Scientist: The target is TusB from Moorella: MLVLLTRSPFQRQDYRRNLQLAMTQPGSEVILIQDAVLALHKAPADYQEMVDQARVQGINFYALAADLEARGLDTKATYPGTRVIDYGEMVDLAVKHGKVL

The starting nanobody is: EVQLVESGGGLVQPGGSLRLSCAASDYPFSTSPFGWYRQAPGKGREFVAAISSSGNTNYADSVKGRFTISRDNSKNTVYLQMNSLRAEDTAVYYCAAPKSRYEPGLYWGQGTQVTVSS

Predicted complex (target, then binder):
């Protein structure tokens, strides 16, 4: 499945349920969009622990470049465990997956 | 160079036990999660167990209650204790760890064969 996280993990904890669901389905992928990209600057320890667990279960993380740029974050910087993608790549991921959450 | 080296595989009878080891080198072991995967002949690689840097564990339903993942940070080693082994546990077992923070994906070990036969 494809999971879209939209909120900063300091603002909402919906990421817990969404990452747990992703970890139950092999081949799931996660895109950080909107305020969720702020997690690449700073995130709660509990969020980072769940992300690391999801990565070891083969879940890939991506962040939308446009949302990084809109928030003053460098789109060419290296972000731990996360690939920066454009809108075209996001569409490609959405087409790849039959279920988007 | 990052290396994950599995050991401890072998031939065992149903109901038996094995302990697998995964030694990590040139890797930030104490701050990283690790996982075990397995691949039976003709099948895809499947998740078995994972352990976070803080010691939290997760298991595939097929191995819960029989397998235990653990870690020893002083030895840079992850273990998989496999009890009550069944024929369907026959597979190559792989240790896995996240790649560097620059890219998605996992590092993989070379694998260790576990064969359970009556």
């Amino acid at each position: 499945m494809l999971v879209l996280l939209t909120r900063s993990p300091f603002q909402r904890q919906d990421y817990r349920r969404n990452l747990q669901l992703a970890m139950t389905q092999p081949g799931s992928e996660v895109i950080l969009i909107q305020d969720a990209v702020l997690a690449l600057h700073k995130a709660p320890a509990d969020y980072q622990e769940m992300v690391d667990q999801a990565r070891v279960q083969g879940i890939n993380f991506y962040a939308l470049a446009a949302d990084l740029e809109a928030r003053g974050l460098d789109t060419k910087a290296t972000y731990p465990g996360t690939r920066v993608i454009d809108y075209g790549e996001m569409v490609d991921l959405a087409v790849k997956h039959g279920k988007v959450l | 160079e990052v290396q994950l080296v599995e050991s401890g595989g072998g031939l065992v009878q149903p109901g038996g036990s094995l302990r697998l080891s995964c030694a990590a080198s040139d890797y930030p072991f104490s701050t990283s999660p690790f996982g075990w995967y397995r691949q039976a002949p003709g099948k895809g690689r499947e998740f078995v167990a994972a352990i976070s840097s803080s010691g939290n564990t997760n298991y595939a339903d097929s191995v819960k209650g029989r397998f235990t993942i653990s870690r020893d940070n002083s030895k840079n080693t992850v273990y998989l204790q496999m009890n009550s082994l069944r024929a369907e546990d026959t597979a190559v077992y792989y240790c896995a760890a996240p790649k560097s923070r620059y890219e998605p994906g996992l590092y993989w070990g070379q694998g260790t064969q576990v064969t359970v036969s009556s």

Where do they meet?

Colleague: Mainly along a target helix bearing Glu49, Asp52, Arg55, Val56 and Gln57. All three binder CDR loops contribute, as do framework residues Tyr37 and Phe47. Numbering is sequential along each chain. Every structure and binding effect here is predicted, not measured.

Scientist: What does Tyr102Gly do in CDR3?

Colleague: It improves predicted binding, so this mutant becomes the parent, the design that receives further edits. Tyrosine rests against target Thr78, whereas glycine only grazes that area. Binder Ser52 gains a hydrogen bond to target Glu49, but others are lost, so the contacts offer no clear explanation.

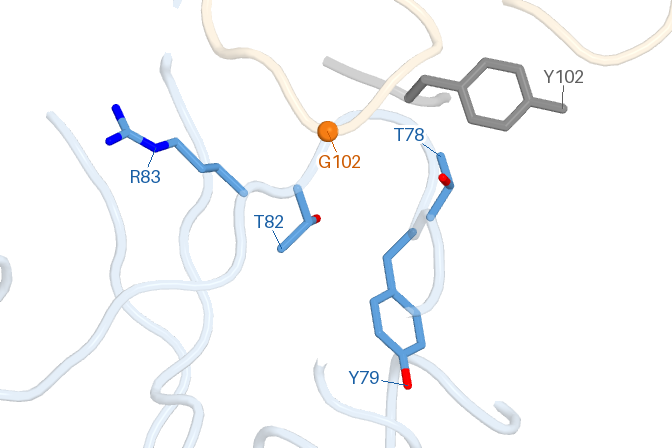
Tyr102Gly, with the old side chain gray, the new residue orange, and target Thr78, Tyr79, Thr82 and Arg83 blue. Each close-up shows one of several predicted models, with close polar atoms joined by dashes; a bond that most other predictions lack is treated as absent in the text.

Scientist: And Gly35Ser in CDR1?

Colleague: The calculation disfavors it. Glycine hardly reaches target Val56, while serine contacts it and hydrogen-bonds to its backbone. However, binder contacts with target Glu49, Arg55 and Asn60 are lost elsewhere, possibly outweighing the gains.

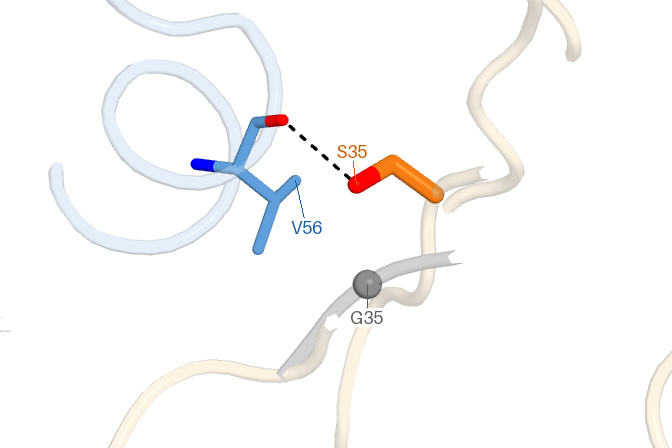
Gly35Ser beside target Val56.

Scientist: What about Pro98Leu in CDR3?

Colleague: This edit is predicted to boost binding and is kept. Proline meets only target Arg55, but leucine spans Asp52, Arg55 and Val56. Its branched hydrocarbon probably suits the valine and the nonpolar stretches of the charged side chains.

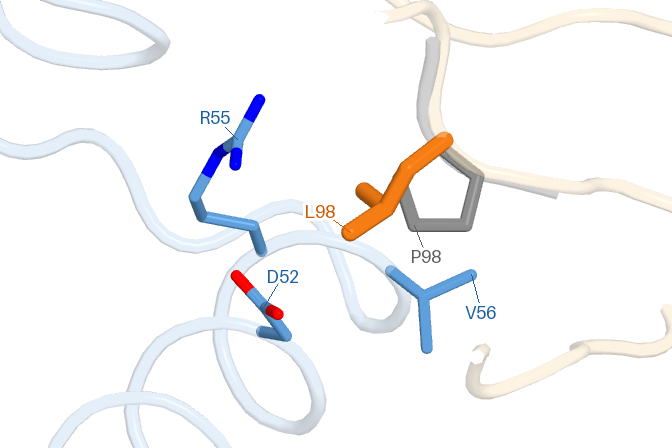
Pro98Leu with target Asp52, Arg55 and Val56, the old binder overlaid on the new pose.

Scientist: How do Ile51His and Ser52Asp fare together in CDR2?

Colleague: Predicted binding is greatly reduced. In the parent, Ile51 skims target Gln53 and Ser52 hydrogen-bonds to target Glu49. The mutant has no reliable placement. Aspartate might repel the glutamate, but the two edits' effects cannot be separated.

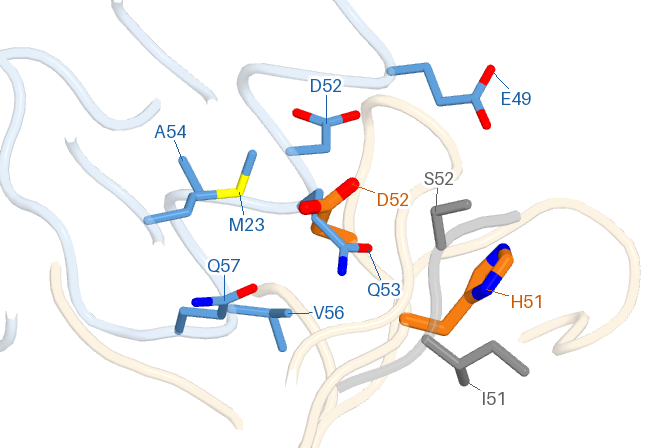
Ile51His and Ser52Asp overlaid on the parent's pose, near target residues including Glu49 and Gln53.

Scientist: What happens with Ser54Asp in that loop?

Colleague: It is predicted to bind worse. Serine hydrogen-bonds to target Glu49 through both backbone and side chain. Aspartate still touches Glu49 but loses those bonds and brings two negative charges together, a likely source of the penalty.

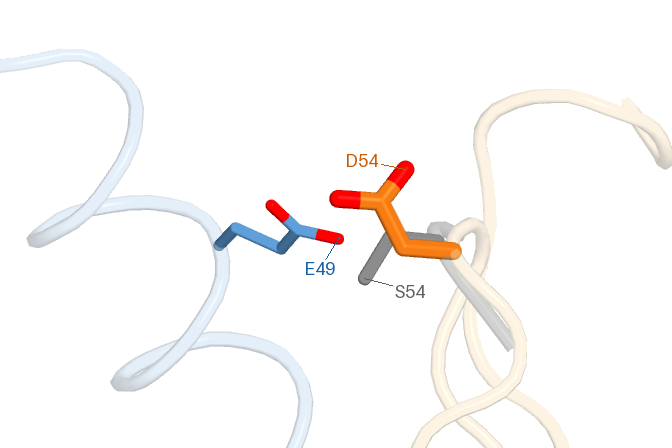
Ser54Asp beside target Glu49.

Scientist: And Leu98Tyr in CDR3?

Colleague: The calculation strongly disfavors it. Leucine's fit against target Asp52, Arg55 and Val56 gives way to an uncertain binding arrangement. The rigid ring may be too bulky here.

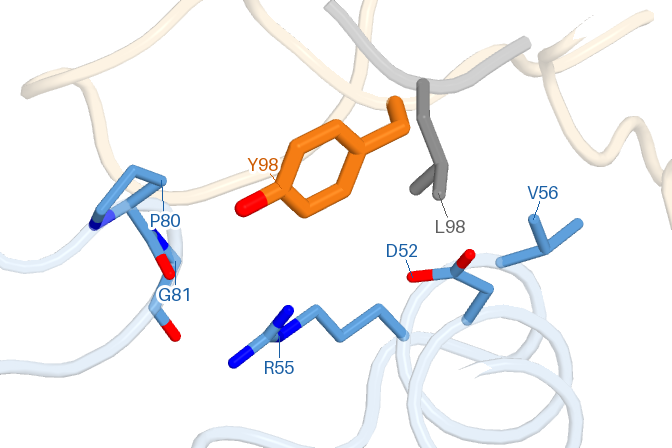
Leu98Tyr with target Asp52, Arg55, Val56, Pro80 and Gly81.

Scientist: What does Arg101Trp do, further along CDR3?

Colleague: Predicted binding is essentially unchanged, and the parent keeps arginine. That residue only brushes target Pro80 and Gly81, and tryptophan finds no lasting contact, suggesting a peripheral position.

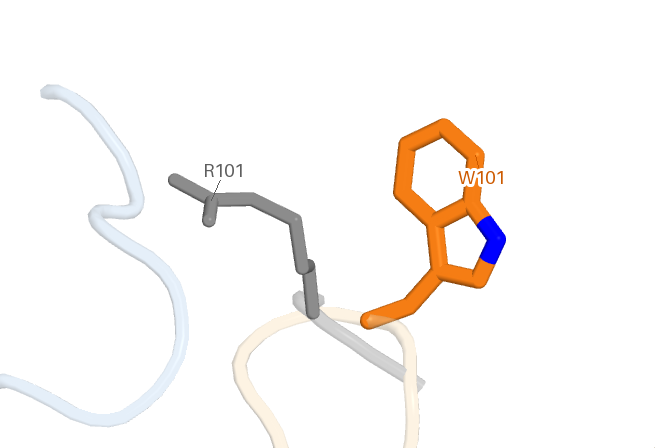
Arg101Trp, the old binder overlaid on the new pose, with no target residue near enough to draw.

Scientist: How about Pro33Lys in CDR1?

Colleague: It is predicted to be very harmful. Proline nestles against target Asp52, Gln53 and Val56, while the lysine mutant cannot be placed with confidence. Despite the acidic residues nearby, this spot may need a compact side chain more than a positive charge.

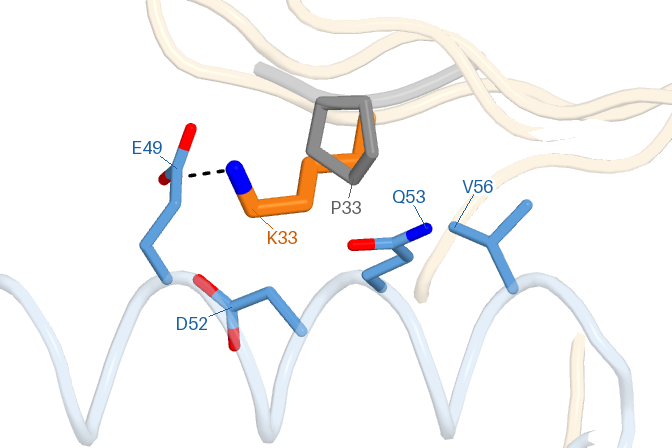
Pro33Lys with target Glu49, Asp52, Gln53 and Val56.

Scientist: And Leu106Phe in CDR3?

Colleague: The edit is predicted to be harmless but is not kept. Leucine lies against target Val56, and phenylalanine also reaches Arg55, with no evident benefit. Either hydrophobic side chain seems adequate.

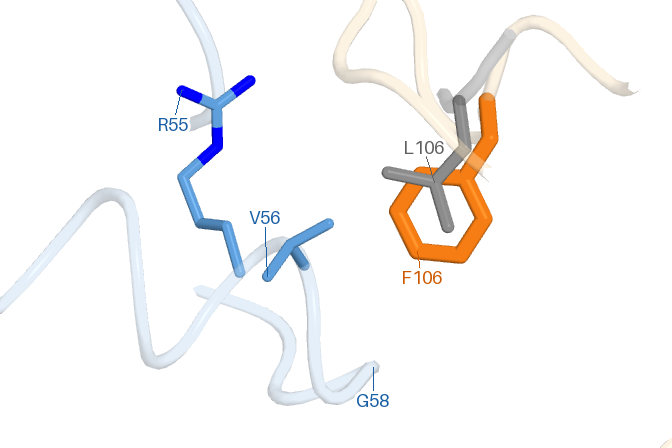
Leu106Phe with target Arg55, Val56 and Gly58.

Scientist: What comes of pairing Ala50Thr and Ser53Lys in CDR2?

Colleague: This mutant is predicted to bind better and becomes the parent. Alanine touches target Gln57, whereas threonine meets target Gln53 and Val56. Lysine settles against target Glu49, which serine scarcely reaches, and binder Asn58 gains a hydrogen bond to the backbone of target Met23. Fuller packing or complementary charge could help, though neither edit can be credited alone.

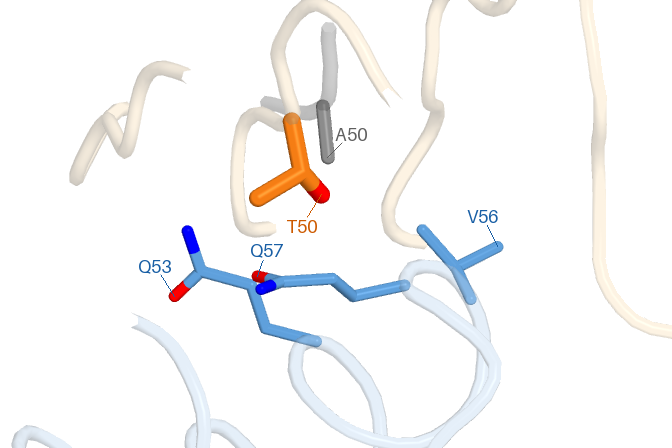
Ala50Thr with target Gln53, Val56 and Gln57.

Scientist: What about Leu98Trp on this parent?

Colleague: It is predicted to diminish binding sharply. Leucine covers target Asp52, Arg55 and Val56, but with tryptophan no dependable complex emerges. The double ring plausibly crowds the helix.

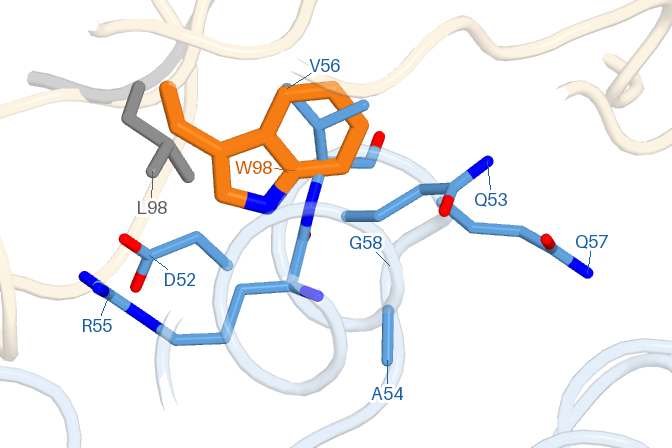
Leu98Trp overlaid on the parent's pose, beside target residues Asp52 through Gly58.

Scientist: And Ser52Pro in CDR2?

Colleague: Predicted binding is much reduced. Proline retains serine's contact with target Gln53 but loses the packing and hydrogen bond with target Glu49. Binder Asn58 also loses its bond to target Met23. The missing hydroxyl and proline's constrained backbone could both matter.

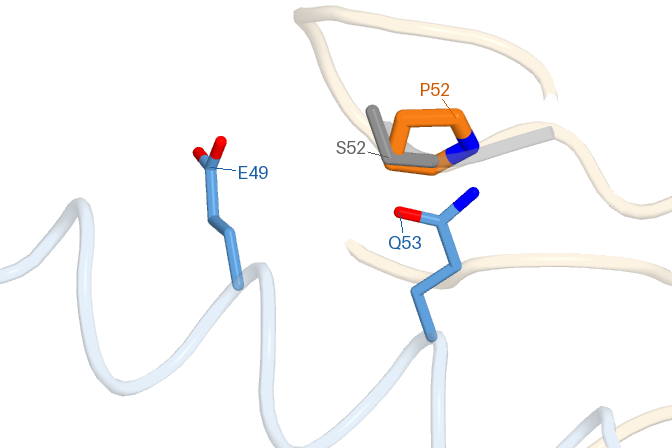
Ser52Pro with target Glu49 and Gln53.

Scientist: How does Ser52Thr do alongside the reversion Leu98Pro?

Colleague: The pair is disfavored by the calculation. Threonine, which also has a hydroxyl, preserves serine's hydrogen bond to target Glu49 and its packing. Proline keeps target Arg55 but gives up Asp52 and Val56. Given the earlier predicted gain from Pro98Leu, the reversion is the likelier cause, although threonine may contribute, since neighboring CDR2 contacts also shift.

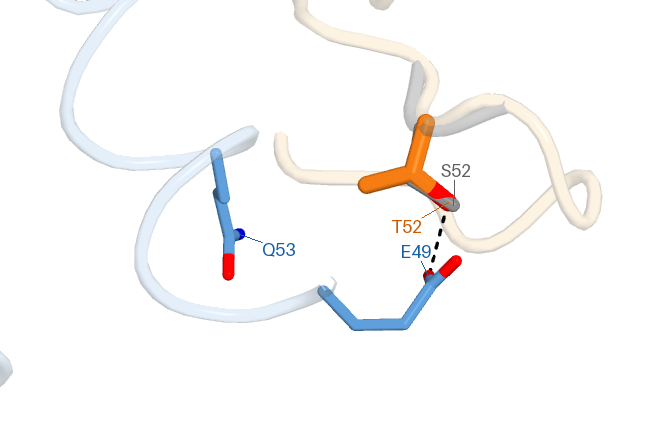
Ser52Thr with target Glu49 and Gln53, the old binder overlaid on the new pose.

Scientist: What does Leu98Tyr do now that the parent carries Thr50 and Lys53?

Colleague: It is again predicted to bind far worse. Here tyrosine does sit against target Arg55 and Val56, but lacks leucine's contact with Asp52. Binder Tyr37 loses its hydrogen bond to target Gly58, and binder Thr50 leaves target Gln53. Accommodating the ring seems to disturb the surrounding interface.

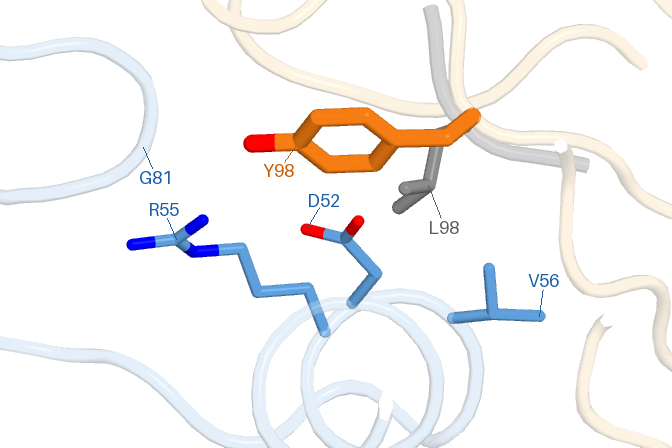
Leu98Tyr with target Asp52, Arg55, Val56 and Gly81.

Scientist: And Leu98Phe with Arg101Leu in CDR3?

Colleague: Together they are predicted to be very harmful. The parent's Leu98 lies on the target helix and its Arg101 now leans on target Pro80, while the mutant's placement is unresolved. Trouble from phenylalanine would fit the other aromatic substitutions there, but Arg101Leu may share the blame.

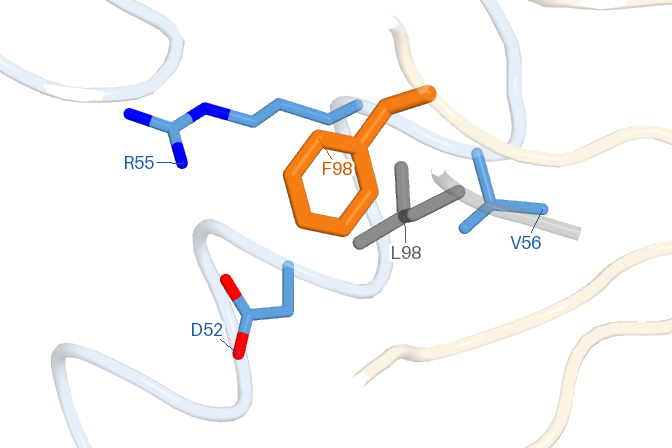
Leu98Phe with target Asp52, Arg55 and Val56.

Scientist: How does Leu106Phe fare on the current parent?

Colleague: Predicted binding stays about the same, so leucine remains. Once more the ring adds target Arg55 to the existing Val56 contact, showing that an extra contact need not improve the prediction.

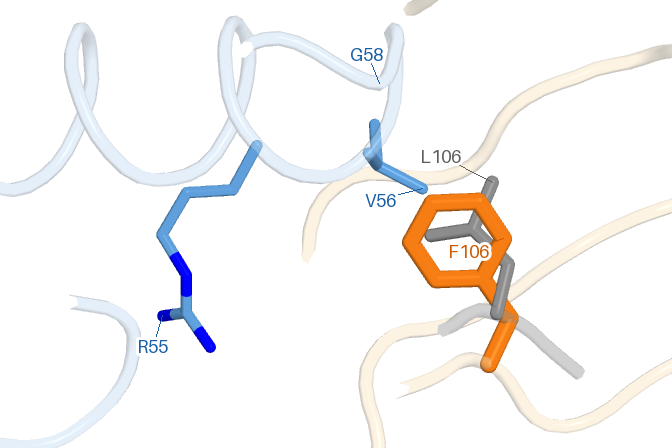
Leu106Phe beside target Arg55, Val56 and Gly58.

Scientist: Which design comes out best overall?

Colleague: The one carrying Tyr102Gly, Pro98Leu, Ala50Thr and Ser53Lys, which is predicted to bind far better than the start and has a confidently modelled interface. Its sequence is: EVQLVESGGGLVQPGGSLRLSCAASDYPFSTSPFGWYRQAPGKGREFVATISKSGNTNYADSVKGRFTISRDNSKNTVYLQMNSLRAEDTAVYYCAALKSRGEPGLYWGQGTQVTVSS

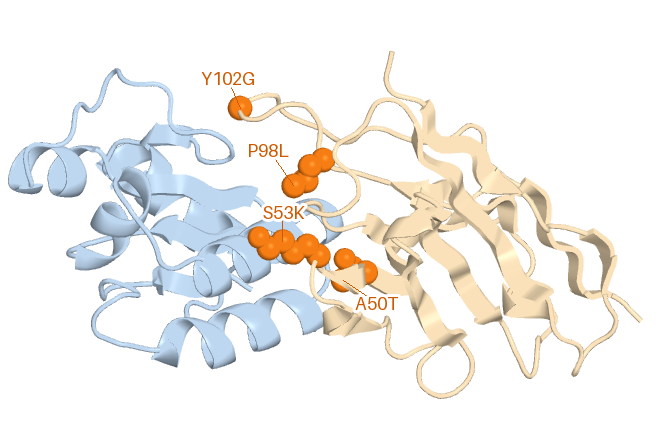
The final complex, with the target pale blue, the binder pale orange and side chains that differ from the start as orange spheres.

Scientist: So what does this target want from a binder?

Colleague: The predictions favor close, modestly sized packing around target Asp52, Gln53, Arg55 and Val56, supplied by binder Pro33 and Leu98, with Thr50 alongside. Binder position 106 accepts leucine or phenylalanine, and position 102 does better with glycine than tyrosine.

Near target Glu49, they favor small hydrogen-bond donors at binder positions 52 and 54, with Lys53 supported only as a pair with Thr50. Binder Tyr37 hydrogen-bonds to the target backbone from Val56 to Gly58, binder Phe47 rests on target Gln57, and binder Asn58 bonds to target Gln20, Met23 and Gln57, though no edit tests these three binder residues.

The predictions argue against acidic side chains facing target Glu49 and, on the binder, against aromatic rings at position 98, lysine at 33, serine at 35 and proline at 52.